# Editing an antibody Fv against coenzyme PQQ synthesis protein D

The starting design was an antibody Fv, with both its heavy chain (HC) and light chain (LC) set against coenzyme PQQ synthesis protein D from Rickettsiella. None of the binders was made or assayed, so all structures and outcomes are computed predictions.

Target sequence: MIQENQFNLDAPIGLASGFRLQWEKSQARYVLLYPEGMITLNTTAAEILKLCDGYRSITTIISALHTQYKHGAILHLTEDTHHFLITALQKGWLTVF

Starting design: VH: DVQLQESGPSLVKPSQTLSLTCSVTGDSLTGKIWSWIRKFPGNRLEYMGFVFAERIHYYNPSLKSRISITRDTSKNQYYLDLNSVTTEDTATYYCANSSYGYWGQGTLVTVSA VL: DIVLTQSPATLSVTPGNSVSLSCRASQSVDDNLHWYQQKSHESPRLLIKYATELESGIPSRFSGSGSGTDFTLSINSVETEDFGMYFCQQEYSLPITFGGGTKLEIK

Numbering runs sequentially along each chain. Binder residues carry HC or LC, and unprefixed residues belong to the target.

The Fv lay across a helix running from I74 to H82. HC I33, HC F50 and LC I96 gathered around L75, while HC F52 rested on T78, E79 and H82. The HC I33 backbone and HC S98 hydrogen-bonded to E79, and LC Y50 to H76. On one flank, CDR-H1 met E4 and HC R55 formed a salt bridge with D10. On the other, CDR-L3 reached G72 in the loop preceding the helix.

Each trial was compared with the baseline, the best design up to that point.

## Trial 1: LC Y92F

LC Y92F left predicted affinity essentially unchanged, and the baseline stood. Both residues hydrogen-bonded to G72 from backbone to backbone, an interaction that does not need the tyrosine hydroxyl.

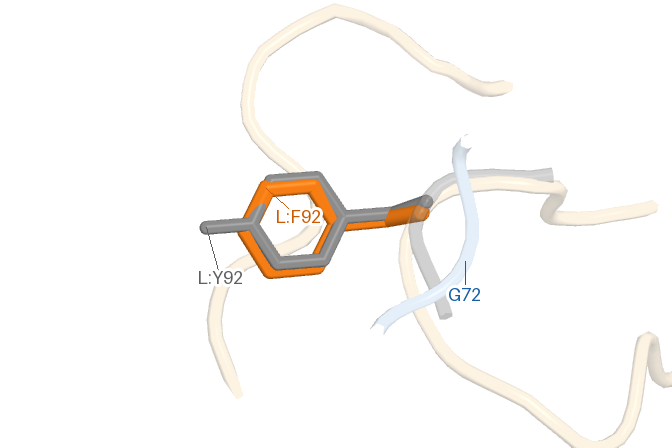
LC Y92F beside G72, with the old binder overlaid on the new pose and, as in every close-up, the old side chain gray, the new one orange and target residues blue. Each close-up shows one of several predicted models, with close polar atoms joined by dashes; a bond that most other predictions lack is treated as absent in the text.

## Trial 2: HC G31L, LC N32V and LC Y92R

Together, HC G31L, LC N32V and LC Y92R came out far ahead in the prediction and formed the new baseline. HC L31 kept glycine's backbone bond to E4 and added packing on I2 and E4. LC V32 settled against G72 and A73, where asparagine had made no stable contact. LC R92 gave up the G72 bond to lie along K70 and hydrogen-bond to its backbone.

The unedited LC E91 also engaged A73 and the backbone of I74 and L75, while HC I56 left T59. Closer coverage of the loop plausibly helped, but this trial could not apportion credit among the edits.

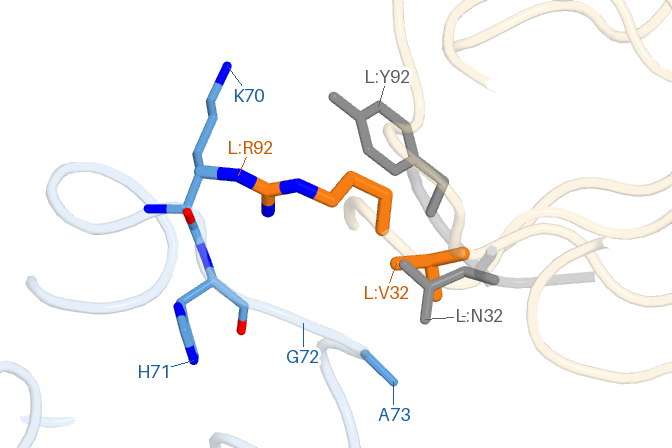
LC Y92R and LC N32V beside K70, H71, G72 and A73.

## Trial 3: HC S99A

HC S99A made little difference to predicted binding and was not retained. Alanine packed on H76, which serine had only grazed, and HC Y100 gained contacts with H76 and E79. These gains may have been offset by the loss of the LC Y50 bond to H76 and of HC L31 packing on E4.

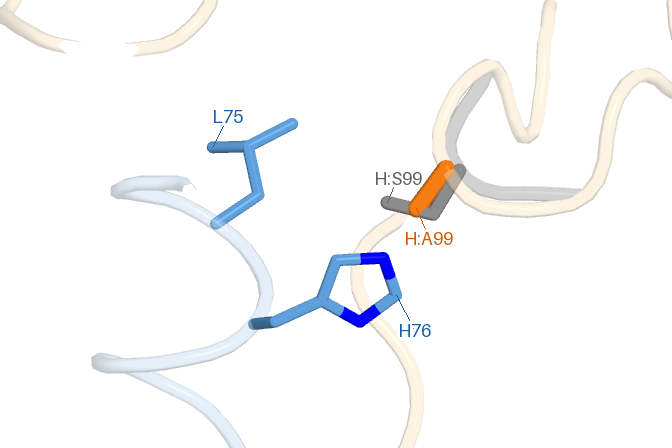
HC S99A near L75 and H76.

## Trial 4: LC E91V

Predicted affinity decreased sharply with LC E91V, which was discarded. Valine still packed on L75, but the A73 contact and the hydrogen bonds to the I74 and L75 backbone disappeared. Backbone groups at the start of a helix often lack partners within it, and glutamate can supply one where valine's side chain cannot. That probably mattered more than the contact LC R92 gained with H71.

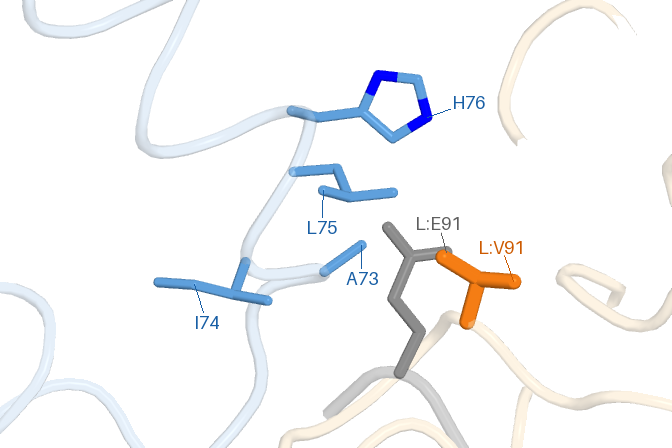
LC E91V beside A73, I74, L75 and H76.

## Trial 5: HC F50V

HC F50V was predicted to diminish binding greatly, so the baseline held. The smaller side chain still reached L75, as HC Y47 now did too. However, HC I33 lost T78, and the bonds from LC Y50 to H76 and LC E91 to L75 broke. The cost may have come from a wider shift in fit, since L75 itself remained covered.

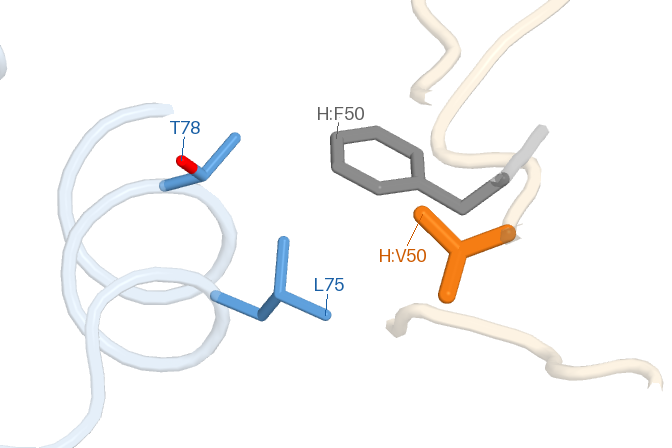
HC F50V near L75 and T78.

## Trial 6: HC K32I, HC F52A and LC Y50P

The combination of HC K32I, HC F52A and LC Y50P came out far behind in the prediction and was dropped. HC I32 packed on E79, which lysine had merely brushed. Alanine, however, could not replace the HC F52 ring across T78, E79 and H82, and proline lost the LC Y50 contacts with A73 and H76. The HC I33 backbone bond to E79 also went. Uncovering the helix was a likely cause, though no single edit could be blamed.

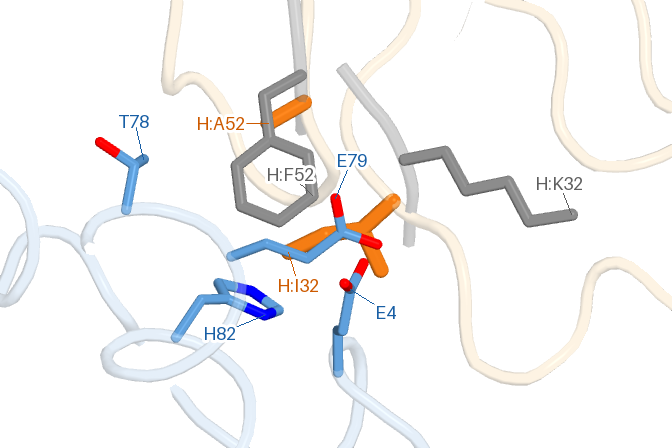
HC F52A and HC K32I with E4, T78, E79 and H82.

## Trial 7: HC I33F

HC I33F was expected to reduce affinity severely and was rejected. Isoleucine had fitted against L75, T78 and E79, whereas the phenylalanine variant could not be placed reliably on the target. A rigid ring may be too large for this central site, but there were no dependable contacts to confirm that.

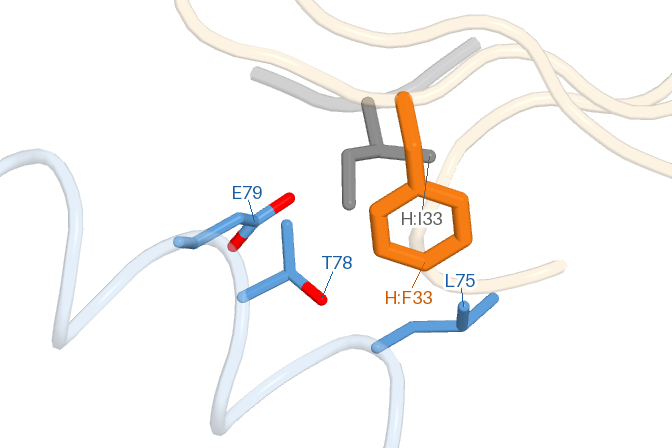
HC I33F with L75, T78 and E79.

## Trial 8: HC A53Y, HC H57P and LC R92Y

With HC A53Y, HC H57P and LC R92Y, predicted affinity decreased steeply, and none was carried forward. HC Y53 packed on L9 and H82, whereas alanine had only skimmed E4 and H82. HC position 57 had no lasting contact before or after, although proline could have strained CDR-H2. LC Y92 stayed against K70 without bonding to its backbone, and LC Y50 lost its bond to H76. The edits' separate effects were unresolved.

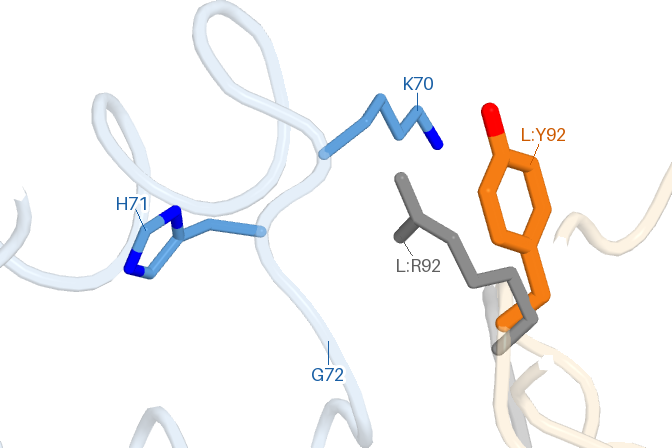
LC R92Y beside K70, H71 and G72.

## Trial 9: HC S35F

HC S35F came out far behind the baseline in the prediction and was set aside. Serine had sat just within reach of L75, yet the larger phenylalanine made no stable target contact, and HC L31 lost its packing on E4. The ring may have crowded neighbouring binder residues at the base of CDR-H1.

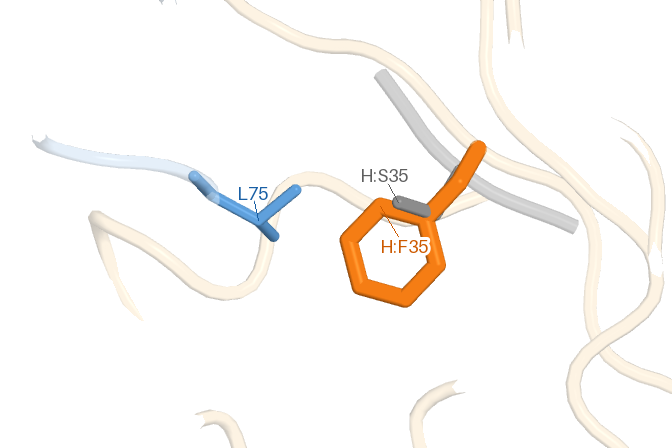
HC S35F near L75.

## Trial 10: LC R92Y

On its own, LC R92Y was predicted to diminish binding greatly, and arginine stayed. Tyrosine preserved both the packing on K70 and the bond to its backbone, and added packing and a hydrogen bond with H71. The contacts therefore did not explain the loss, although this edit alone could have accounted for the result of trial 8.

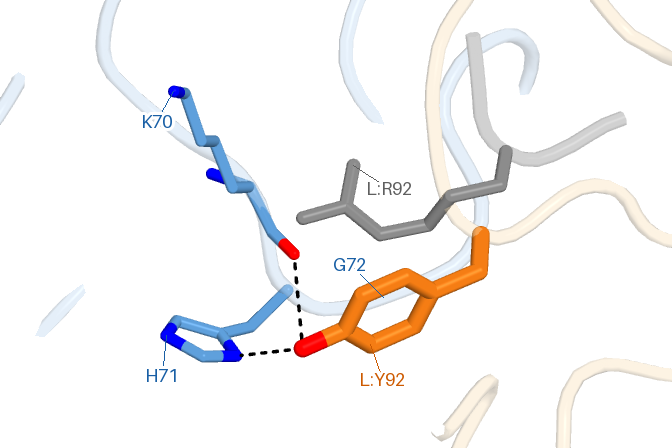
LC R92Y with K70, H71 and G72.

## Trial 11: HC F50P

HC F50P finished about level in the prediction and did not replace the baseline. Proline lost the L75 contact, while HC I56 gained T78 and HC Y58 gained I74. Several CDR-L3 contacts lapsed, including the LC E91 bond to L75, and HC E54 approached the similarly charged D10. The new packing may have compensated. Evidently the ring was not indispensable, but the contacts did not clearly show why proline was tolerated when valine was not.

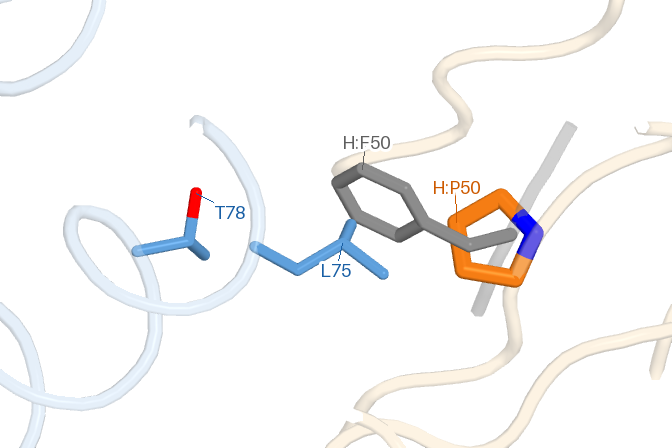
HC F50P near L75 and T78.

## Trial 12: LC R92F

LC R92F was expected to reduce affinity, though less severely than tyrosine, and was not kept. Phenylalanine packed on K70 without bonding to its backbone, while HC F50 gained H66 and T78. Because tyrosine had kept that bond in trial 10 and fared worse, the bond alone could not explain the preference. Arginine's flexibility or charge may have mattered.

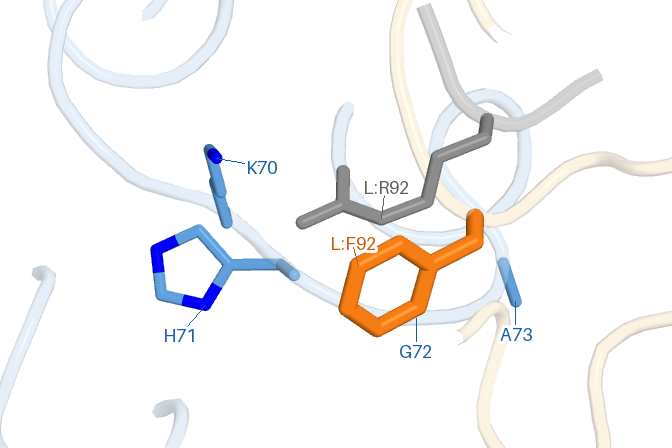
LC R92F beside K70, H71, G72 and A73.

## Trial 13: HC Y100I

Predicted affinity increased with HC Y100I, and this design became the baseline. Tyrosine had made no consistent target contact, whereas isoleucine brought CDR-H3 against L75. A compact, branched hydrocarbon suits a leucine surface, and further burial of L75 plausibly outweighed the loss of the LC Y50 bond to H76.

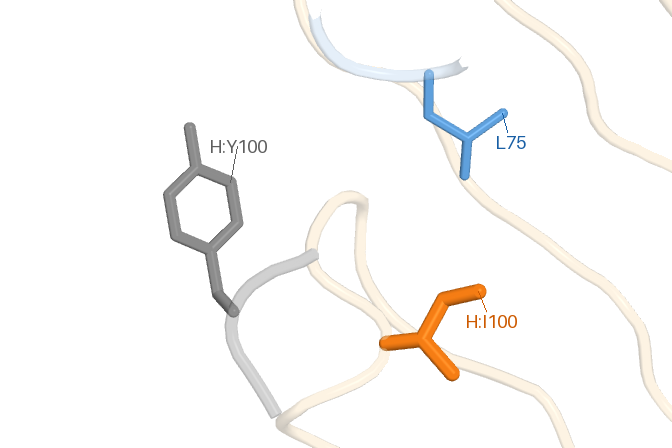
HC Y100I beside L75, with the old binder overlaid on the new pose.

## Trial 14: LC R92Y

Applied to the new baseline, LC R92Y again came out far behind in the prediction and was discarded. Arginine had packed on K70 and H71 and bonded to the K70 backbone. Tyrosine kept H71 but left K70, forming a backbone bond with G72 instead. LC E91 gained hydrogen bonds with A73 and H76, while HC I56, LC V32 and LC L94 lost packing on I62, G72 and H66, respectively. The penalty thus persisted across different contact patterns, suggesting a preference for arginine itself.

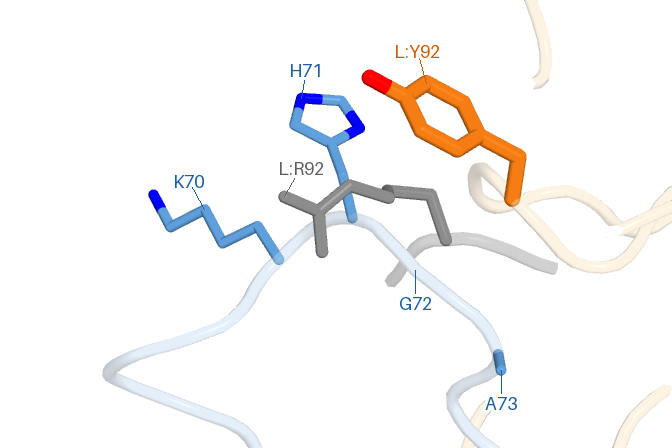
LC R92Y with K70, H71, G72 and A73.

## Trial 15: HC A53Q

HC A53Q was predicted to boost binding and was adopted into the baseline. Alanine had scarcely reached E4, but glutamine packed on E4 and H82 and hydrogen-bonded to E4. Its length probably let it fill the gap, while its neutral amide offered a donor suited to an acidic partner.

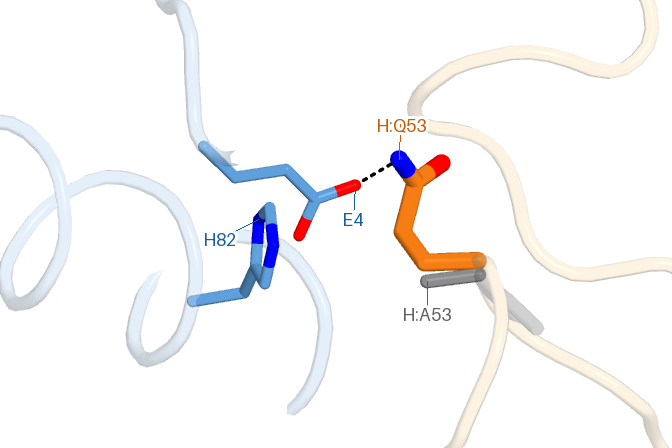
HC A53Q with E4 and H82.

## Trial 16: LC L94Y

LC L94Y was expected to reduce affinity greatly and was not adopted. Leucine had packed on both H66 and I74, whereas tyrosine retained only H66. LC V32 also lost G72, although HC F50 gained T78. The longer, flatter side chain probably fitted poorly against the nonpolar I74.

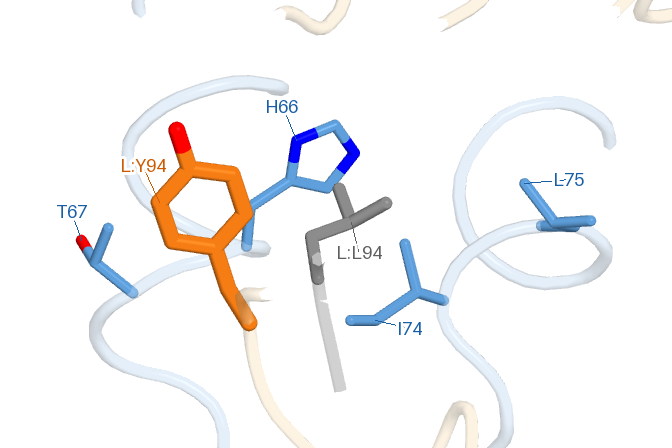
LC L94Y near H66, T67, I74 and L75.

## The final design

The best design was that of trial 15, carrying HC G31L, HC A53Q, HC Y100I, LC N32V and LC Y92R. It came out far ahead of the start in the prediction, with a confidently modelled interface.

Final design: VH: DVQLQESGPSLVKPSQTLSLTCSVTGDSLTLKIWSWIRKFPGNRLEYMGFVFQERIHYYNPSLKSRISITRDTSKNQYYLDLNSVTTEDTATYYCANSSIGYWGQGTLVTVSA VL: DIVLTQSPATLSVTPGNSVSLSCRASQSVDDVLHWYQQKSHESPRLLIKYATELESGIPSRFSGSGSGTDFTLSINSVETEDFGMYFCQQERSLPITFGGGTKLEIK

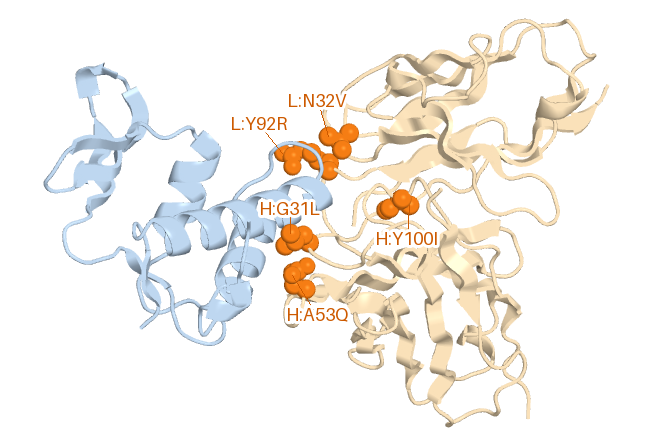
The whole final complex, with the target pale blue, the binder pale orange and side chains that differ from the start as orange spheres.

## What the target wants from a binder

The predictions favored a close, nonpolar enclosure around L75, supplied chiefly by HC I33, HC I100 and LC I96. HC F50 also lay there and tolerated proline but not valine. Further along the helix, the HC F52 ring covered T78, E79 and H82, although its removal was never tried alone.

At the start of the helix and the preceding loop, the predictions favored glutamate at LC 91 for backbone hydrogen bonding, arginine at LC 92 beside K70, and leucine at LC 94 against H66 and I74. On the opposite flank, they favored glutamine at HC 53 to reach E4 and H82, near the unaltered salt bridge from HC R55 to D10. HC L31 on I2 and LC V32 on G72 and A73 belonged to a successful combination, but their individual value remained unknown.

The predictions argued against valine at LC 91 and against the aromatic replacements tried at HC 33, HC 35, LC 92 and LC 94. Added bulk or extra contacts did not ensure a predicted gain, and the single edits that helped both brought a moderately sized side chain onto a chemically compatible surface.